The surface this nanobody covers combines a β-strand, the helices on either side of it, and short polar loops nearby. It belongs to an oxidoreductase of the short-chain dehydrogenase/reductase family from the Pseudomonas syringae group.

The target sequence, possibly only part of the protein: MAYSAAKGAIVQITKSLAEAYAPDNIRVNAVAPGWITTPLLAKIDDQPRIDRLLSRTPMRRFGSAEEVAKVIAFLASDAASFVTGVVLPVDGGYLTSAI

The starting nanobody: QVQLVESGGGLVQPGGSLRLSCAASGSIFSINRLGWYRQAPGKQRELVAHITNDGNTYYADSVKGRFTISRDNAKNTVYLQMNSLKPEDTAVYYCNEFHIDLLGGFFIFLTNEGSWGQGTQVTVSS

In silico complex, binder last:
């Protein structure tokens, strides 16, 4: 619940900024990454915790920083020239969790 | 308004190298949020590289391993070192603002469509 409420506020901030900046020809978008492989995550020897994170991720793996960066690059490119105000999860389906 | 001046383009043979420069005036703190873009004739402008506040870099797959973005804060300048150039790298190269902030675990970013400069032409041909 608290995590979902905080996410909702960030979605509204993104939309408000997109609306405010559109007259200036500025697009505003956001990416919400899920669990991303890092050197610190690789050092976790709490296998039950890792298994819980993976069980909540429909794609059954952690993402990579490169995967997140590629989505940001797309949204910043001319291919997304009519896209503003979106918050796009890059989380392997993790945010499909209910309530 | 920030003024962005690109330079360093030219005609080179395949396999050659060029170093592009982007001088920013008006705001010293904007230099940490500059990215390089390119637009080939008849194509959409694409993000080629960017550098974050903490020094992490991104490169498009088509240039990864050949291009290097860097900055010199003392000179208020961002660079793109381009090695092993190919004919498909022929384009007008632009720098522009690429603002990215981390808020509550989200990356919120702004793409400024209204501040493009003249760019610098890179032509790779034998």
């Amino acid at each position: 619940m608290a995590y979902s409420a905080a996410k909702g506020a960030i979605v509204q901030i993104t939309k408000s900024l997109a609306e405010a900046y559109a007259p200036d020809n500025i697009r505003v978008n956001a990416v919400a990454p899920g669990w991303i492989t890092t050197p610190l995550l690789a050092k976790i020897d709490d296998q039950p915790r890792i298994d819980r994170l993976l069980s909540r991720t429909p794609m059954r793996r952690f993402g990579s920083a490169e995967e997140v960066a590629k989505v940001i690059a797309f949204l910043a490119s001319d291919a997304a020239s009519f896209v503003t105000g979106v918050v796009l999860p890059v989380d392997g389906g993790y945010l499909t969790s209910a309530i | 308004q920030v003024q962005l001046v690109e330079s360093g383009g030219g005609l080179v043979q395949p396999g050659g190298s060029l170093r592009l420069s982007c001088a920013a005036s008006g705001s010293i703190f904007s230099i940490n949020r500059l990215g390089w873009y390119r637009q080939a004739p008849g194509k959409q402008r694409e993000l080629v590289a960017h550098i974050t506040n903490d020094g992490n870099t991104y490169y498009a797959d088509s240039v990864k391993g050949r291009f290097t973005i860097s900055r010199d804060n003392a000179k208020n300048t961002v660079y793109l070192q381009m090695n092993s150039l190919k004919p498909e790298d022929t384009a007008v190269y632009y720098c522009n603002e690429f603002h990215i902030d981390l808020l509550g675990g989200f990356f919120i970013f702004l793409t400024n469509e209204g501040s493009w400069g003249q760019g610098t032409q890179v032509t790779v041909s034998s």

All structures and binding effects described here are computed, not measured. Numbering is sequential along each chain and follows no antibody scheme.

Initially, the binder's CDR3 runs alongside the target strand, with Phe107, Phe109, Thr111 and Glu113 making backbone hydrogen bonds to target Val31, Asn29, Arg27 and Asn25, respectively. CDR2 and the framework cover a neighboring helix and loop. Each variant alters the incumbent, the best binder so far, and its substitutions carry forward only if predicted binding improves.

## Positions 107 and 110

What does p.Phe107Gly + p.Leu110Asn do in CDR3? It is predicted to impair binding. Binder Phe107 rests against target Pro33, Val68 and Ile72, and Leu110 against target Tyr21, Ile26 and Val28. Glycine has no side chain and asparagine is polar, so lost hydrophobic contact is plausible, but the variant cannot be placed reliably on the target.

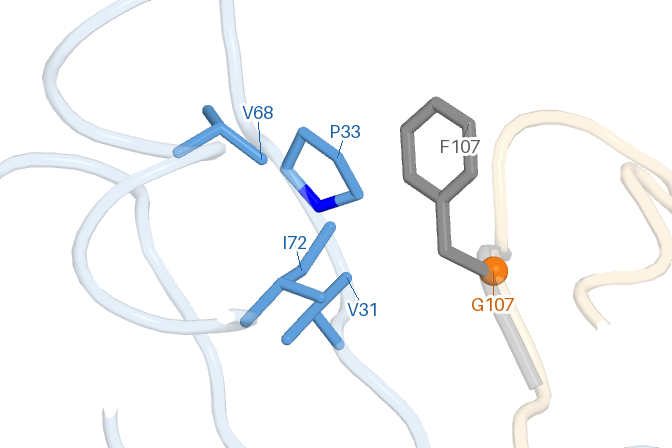
Binder p.Phe107Gly is shown with the old side chain in gray, the new residue in orange, and target Val31, Pro33, Val68 and Ile72 in blue. In every panel, a dashed line is a polar contact in that particular model; the text goes by what most predictions agree on, which may be fewer bonds.

## Position 112

How does p.Asn112Ile fare, farther along CDR3? This substitution is predicted to impair binding severely. Binder Asn112 lies against target Ile26, a seemingly suitable neighbor for another isoleucine. That contact does not explain the loss, and the variant yields no trustworthy bound structure.

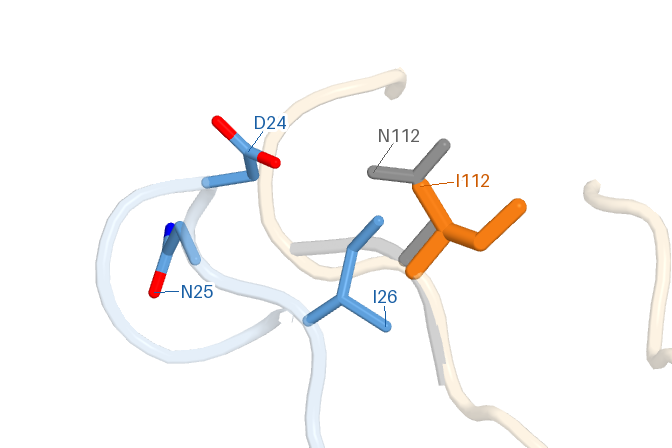
Binder p.Asn112Ile appears beside target Asp24, Asn25 and Ile26.

## Positions 100 and 114

What follows from p.Ile100Thr + p.Gly114Pro? Together, these CDR3 substitutions are predicted to impair binding greatly. Binder Ile100 only grazes target Ile72, as Gly114 does target Asn25. Proline may restrict a backbone that glycine leaves flexible, but the new arrangement is uncertain and the polar threonine could also contribute.

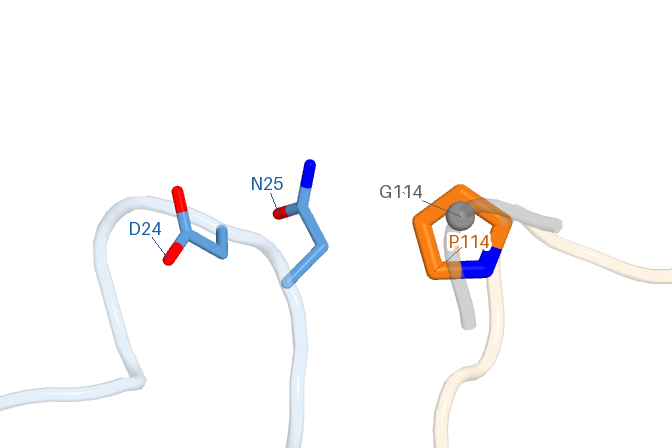
Target Asp24 and Asn25 accompany binder p.Gly114Pro.

## Position 98

What about p.Phe98Ala, at the base of CDR3? Alanine is predicted to impair binding. The original ring meets Ile72 and Ala76 on a target helix, a nonpolar patch that a methyl group probably cannot cover. No dependable model of the variant complex confirms this.

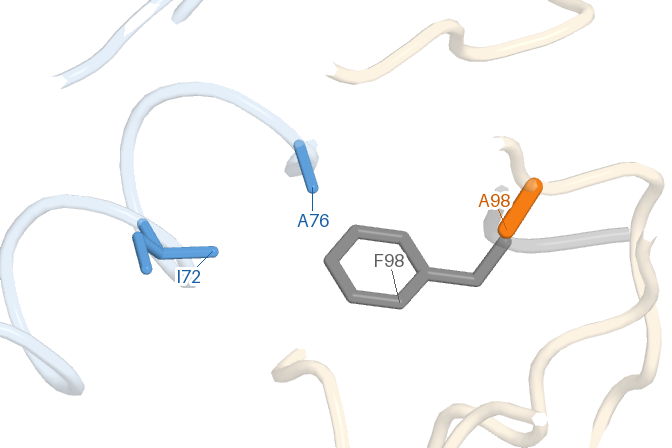
Binder p.Phe98Ala is drawn with target Ile72 and Ala76.

## Positions 109 and 114

How does the interface respond to p.Phe109Val + p.Gly114Asn? The pair is predicted to improve binding greatly, and the variant becomes the incumbent. Binder Val109 keeps the backbone bond to target Asn29 and the contact with Ile72, giving up the ring's packing against target Asn29, Ala30, Val31 and Leu75. Where glycine hardly reaches the target, Asn114 donates or accepts hydrogen bonds with target Asn25 and the Asp24 backbone.

Elsewhere, binder Tyr37 gains a hydrogen bond to the target Ala76 backbone, and binder Leu103 reaches target Ile13. Compact, strand-favoring valine may let the nanobody settle better, though this variant alone cannot divide the credit.

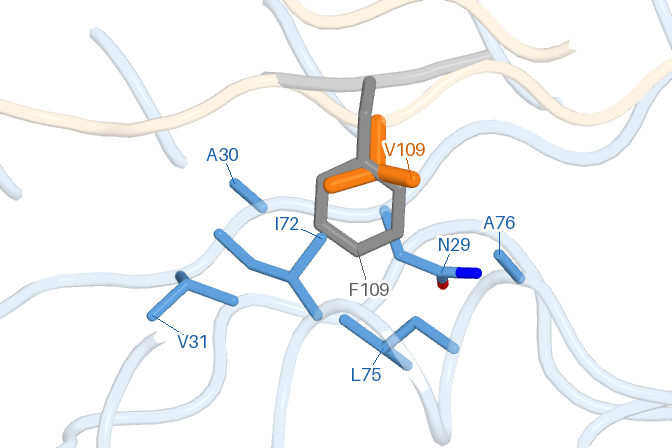
Binder p.Phe109Val sits among target Asn29, Ala30, Val31, Ile72 and Leu75.

## Tryptophan at 109

What happens with p.Val109Trp? It is predicted to impair binding sharply. Binder Val109 sits between target strand residue Asn29 and helix residue Ile72. The bulky indole probably crowds that space, although its contacts cannot be modelled with confidence.

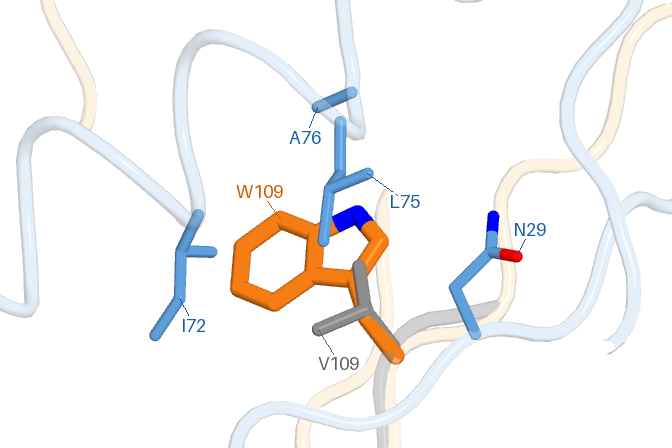
Target Asn29, Ile72, Leu75 and Ala76 are shown with binder p.Val109Trp.

## Phenylalanine at 109, serine at 114

Where does p.Val109Phe + p.Asn114Ser lead? The combination is predicted to impair binding. The ring recovers its broad contacts, but binder Tyr37 and Leu103 lose their links to target Ala76 and Ile13. Binder Ser114 still bonds to the target Asp24 backbone, yet merely touches Asn25. Either substitution could contribute.

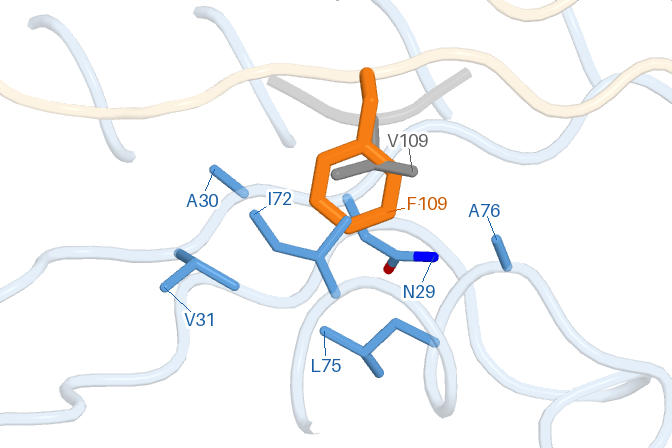
Binder p.Val109Phe appears with target Asn29, Ala30, Val31, Ile72 and Leu75.

## Phenylalanine at 109 alone

And p.Val109Phe by itself? This is predicted to impair binding strongly. The ring again touches more of the target, and binder Ile108 gains contact with target Ile10 and Ala30, but the same Tyr37 and Leu103 interactions disappear from the binder. Valine therefore matters in its own right, perhaps because a ring's local contacts cost fit elsewhere. The contacts leave unclear why the loss is milder alongside Ser114.

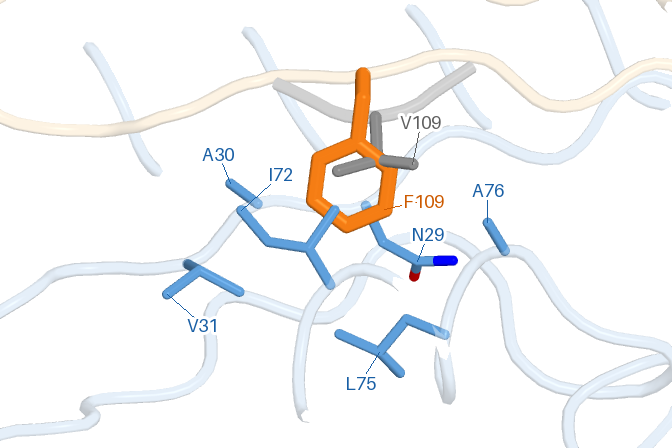
The single binder substitution p.Val109Phe is drawn near target Asn29, Val31, Ile72, Leu75 and Ala76.

## Positions 58 and 110

What comes of p.Tyr58Phe + p.Leu110Met? It is predicted to leave binding essentially unchanged, so the incumbent stays. In CDR2, Phe58 loses tyrosine's contact with target Ala69. Flexible, nonpolar Met110 keeps leucine's contacts with target Ile26 and Val28 and adds Tyr21. The effects may cancel, or both may be small.

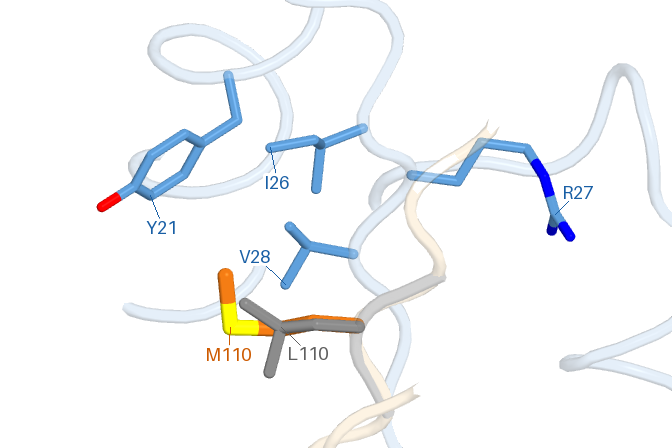
Binder p.Leu110Met is shown beside target Tyr21, Ile26 and Val28.

## Positions 58 and 111

How does p.Tyr58Ile + p.Thr111Arg compare? It is predicted to impair binding substantially. Binder Arg111 retains the backbone pairing and gains a salt bridge to target Asp78 and a bond to the Ala76 backbone, but brings positive charge close to target Arg27. Meanwhile, binder position 58 leaves target Ala69, and binder Tyr37 loses its hydrogen bond. Repulsion and these losses may outweigh the gains.

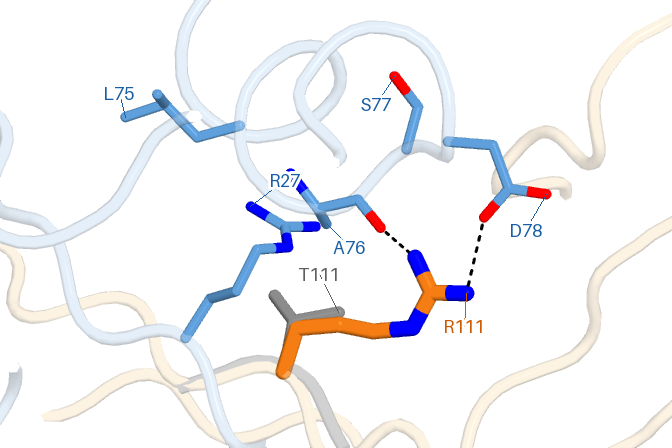
Binder p.Thr111Arg appears with target Arg27, Ala76 and Asp78.

## Position 108

What is the effect of p.Ile108Phe in CDR3? The substitution is predicted to impair binding. Isoleucine only skims the target helix and strand, whereas the ring presses against target Ile13, Thr14 and Ala30. Binder Leu103 loses its own contact with target Ile13, suggesting that the ring displaces a neighbor.

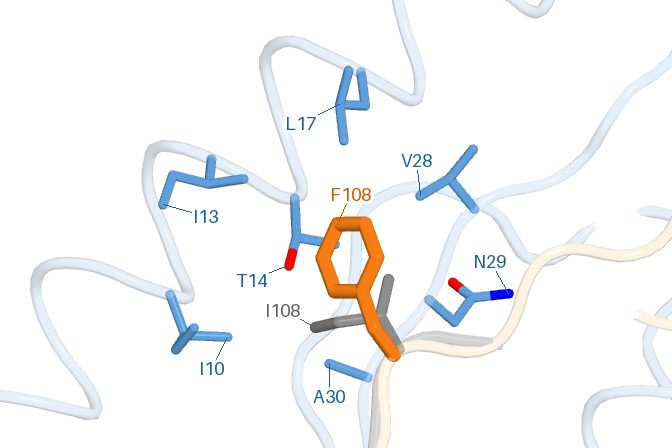
Target Ile10, Ile13, Thr14 and Ala30 are drawn around binder p.Ile108Phe.

## Position 114

What if the substitution is p.Asn114Leu? Leucine is predicted to impair binding. It still touches target Asn25, but its hydrocarbon side chain cannot reproduce asparagine's hydrogen bonds to that residue and the Asp24 backbone. Framework Arg45 also loses its backbone pairing with target Asp78. Polar bonding appears useful at this end of CDR3.

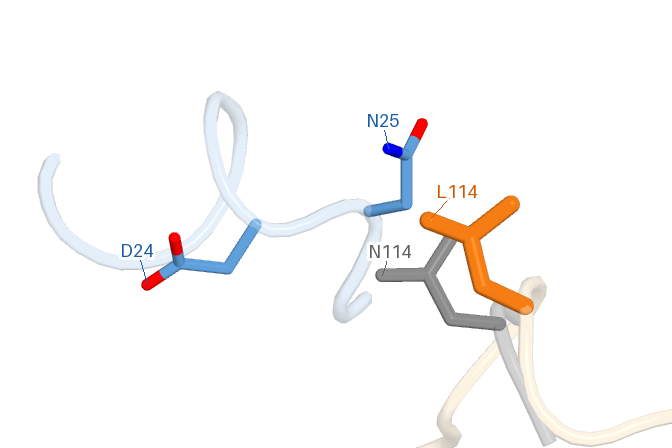
Binder p.Asn114Leu lies beside target Asp24 and Asn25.

## Position 111

What does p.Thr111Ile bring? It is predicted to improve binding and joins the incumbent. Both residues pair with the backbone of target Arg27 and nestle against Arg27 and Ala76, so no new partner explains the gain. Isoleucine keeps threonine's β-branching and may better cover the alanine and the arginine's hydrocarbon stem.

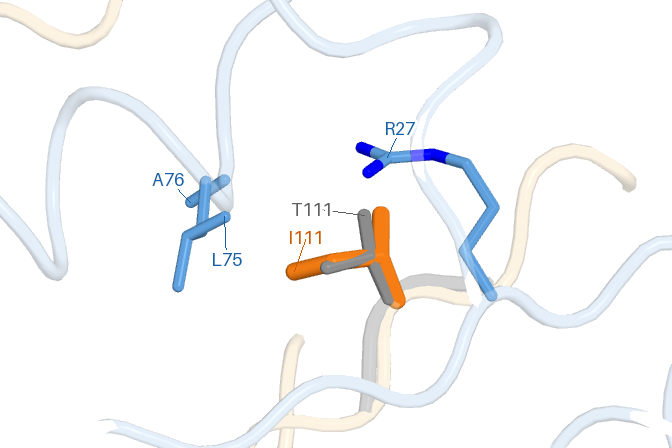
Binder p.Thr111Ile is shown with target Arg27, Leu75 and Ala76.

## Positions 98 and 113

Which way does p.Phe98Tyr + p.Glu113Ser go? The pair is predicted to impair binding heavily. Binder Tyr98 still meets target Ala76, and Ser113 keeps the backbone bond to target Asn25, but glutamate's salt bridge to target Arg27 is gone. Framework Gln44 also loses its bond to the target Asp78 backbone. The missing charge pair is a plausible cause, though the added tyrosine hydroxyl may share the blame.

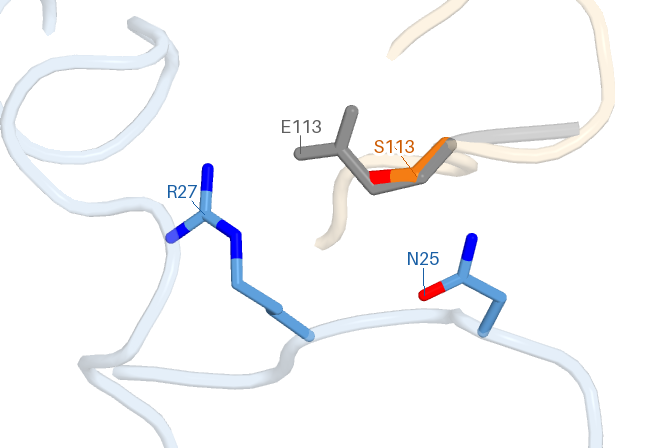
Target Asn25 and Arg27 accompany binder p.Glu113Ser.

## Positions 98 and 110

What results from p.Phe98Met + p.Leu110Ser? This variant is predicted to impair binding. Binder Met98 only brushes target Ala76, and Ser110 gives up leucine's packing against target Tyr21, Ile26 and Val28. Binder Tyr37 and Gln44 lose their hydrogen bonds, and Ile100 leaves target Ile72. The interface seems to loosen broadly, with neither substitution isolated as the cause.

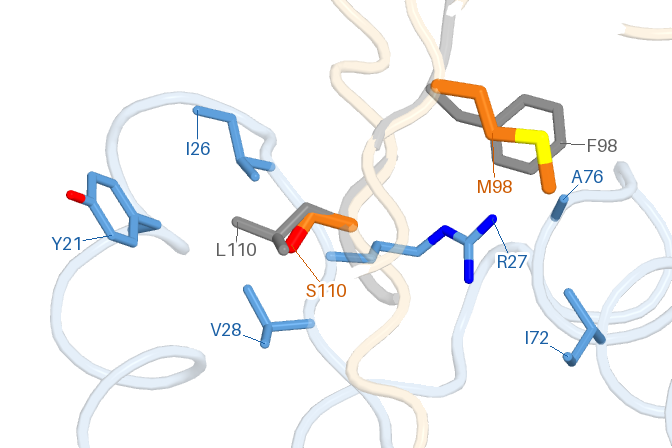
Binder p.Phe98Met + p.Leu110Ser appears with target Tyr21, Ile26, Val28, Ile72 and Ala76.

## Positions 111 and 113

How about p.Ile111Gln + p.Glu113Pro? These substitutions are predicted to impair binding severely. Binder Gln111 keeps its backbone bond to target Arg27 but no longer lies against it. Pro113, lacking both an amide hydrogen and a charge, loses the backbone bond to target Asn25 and the salt bridge to Arg27. Framework bonds to target Asp78 and binder Leu103's contact with target Ile13 also go, suggesting wider disruption.

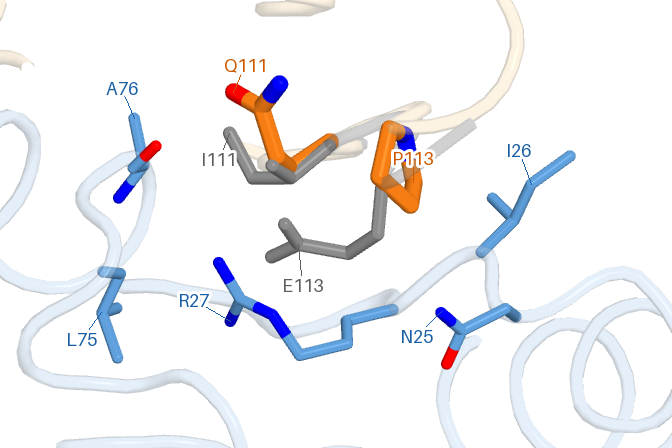
Binder p.Ile111Gln + p.Glu113Pro is drawn with target Asn25, Ile26, Arg27 and Ala76.

## Positions 52 and 110

What happens with p.Thr52Ser + p.Leu110Ser? The combination is predicted to improve binding, and both substitutions carry forward. CDR2 position 52 has no persistent target contact before or after. Binder Ser110 touches target Val28 but loses leucine's contacts with Tyr21 and Ile26. These contacts do not explain the gain, and neither serine can take sole credit, but a large hydrophobic residue at 110 is apparently dispensable here.

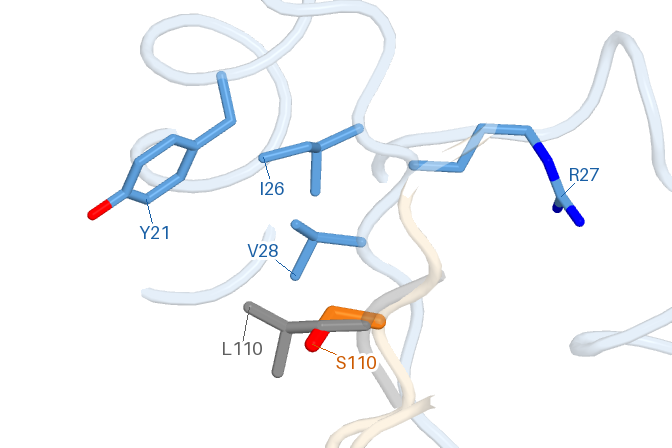
Binder p.Leu110Ser is shown near target Tyr21, Ile26 and Val28.

## Positions 109 and 110

How does p.Val109Phe + p.Ser110Leu perform? Restoring these starting residues is predicted to impair binding greatly. Both regain their wider contacts around the target strand, and binder Phe98 gains target Ile72. However, binder Tyr37 loses its bond to target Ala76, and Ile111 its packing against target Arg27. The Tyr37 bond disappears with every return of Phe109, consistent with the ring shifting how the nanobody sits.

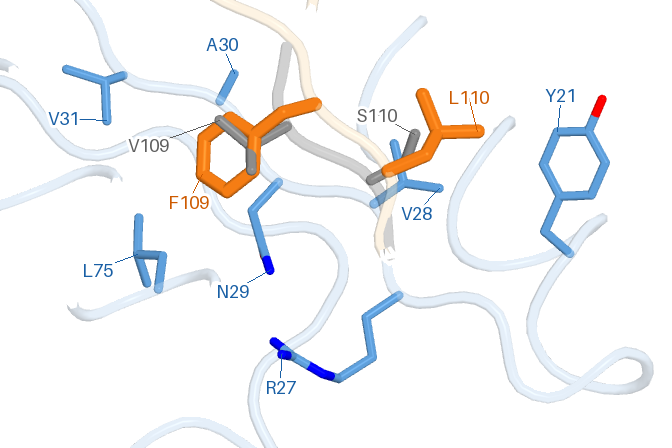
Binder p.Val109Phe + p.Ser110Leu appears among target Tyr21, Val28, Asn29, Val31 and Leu75.

## Positions 103 and 114

What does p.Leu103Met + p.Asn114Asp do? This CDR3 pair is predicted to leave binding about the same and is not kept. Binder Met103 retains target Ile10 and adds Ile13. Asp114 still bonds to target Asn25 but loses the Asp24 backbone, probably because a carboxylate cannot donate a hydrogen bond. Gain and loss may balance.

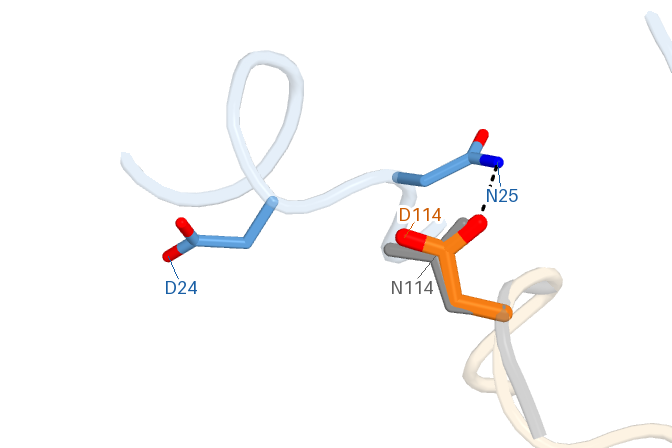
Binder p.Asn114Asp is shown beside target Asp24 and Asn25.

## The resulting design and the target's preferences

The best design carries p.Thr52Ser + p.Phe109Val + p.Leu110Ser + p.Thr111Ile + p.Gly114Asn. This set is predicted to improve binding greatly over the start, and the interface is modelled with confidence.

Its sequence: QVQLVESGGGLVQPGGSLRLSCAASGSIFSINRLGWYRQAPGKQRELVAHISNDGNTYYADSVKGRFTISRDNAKNTVYLQMNSLKPEDTAVYYCNEFHIDLLGGFFIVSINENSWGQGTQVTVSS

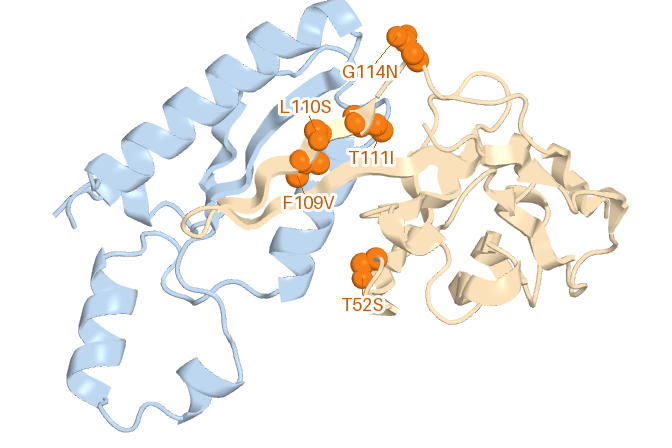
The whole final complex shows the target in pale blue and the binder in pale orange, with side chains that differ from the start as orange spheres.

The predictions favor a CDR3 that pairs with the target backbone through binder positions 107, 109, 111 and 113. The clearest side-chain preferences are compact valine at 109, nonpolar, branched isoleucine at 111, and a hydrogen-bonding residue such as asparagine at 114. They also favor keeping binder Phe98, Ile108 and Asn112, while support for aromatic Phe107 and acidic Glu113 comes only from paired substitutions. Position 110 can accommodate serine, at least alongside Ser52.

Around this core, the favored model places binder Phe106 against target Lys7, Ile10, Ala32 and Val87. Framework Tyr37 holds target Ala76, Gln44 and Arg45 hold target Asp78, and binder Asp61 and Lys64 form salt bridges with target Lys70 and Glu66.

The predictions disfavor aromatic bulk at binder positions 108 and 109, aliphatic replacements at 112 and 114, and, less certainly, arginine at 111 or proline at 113 or 114. Above all, they favor side chains that preserve the fit of the whole interface, even when a larger one would touch more of the target.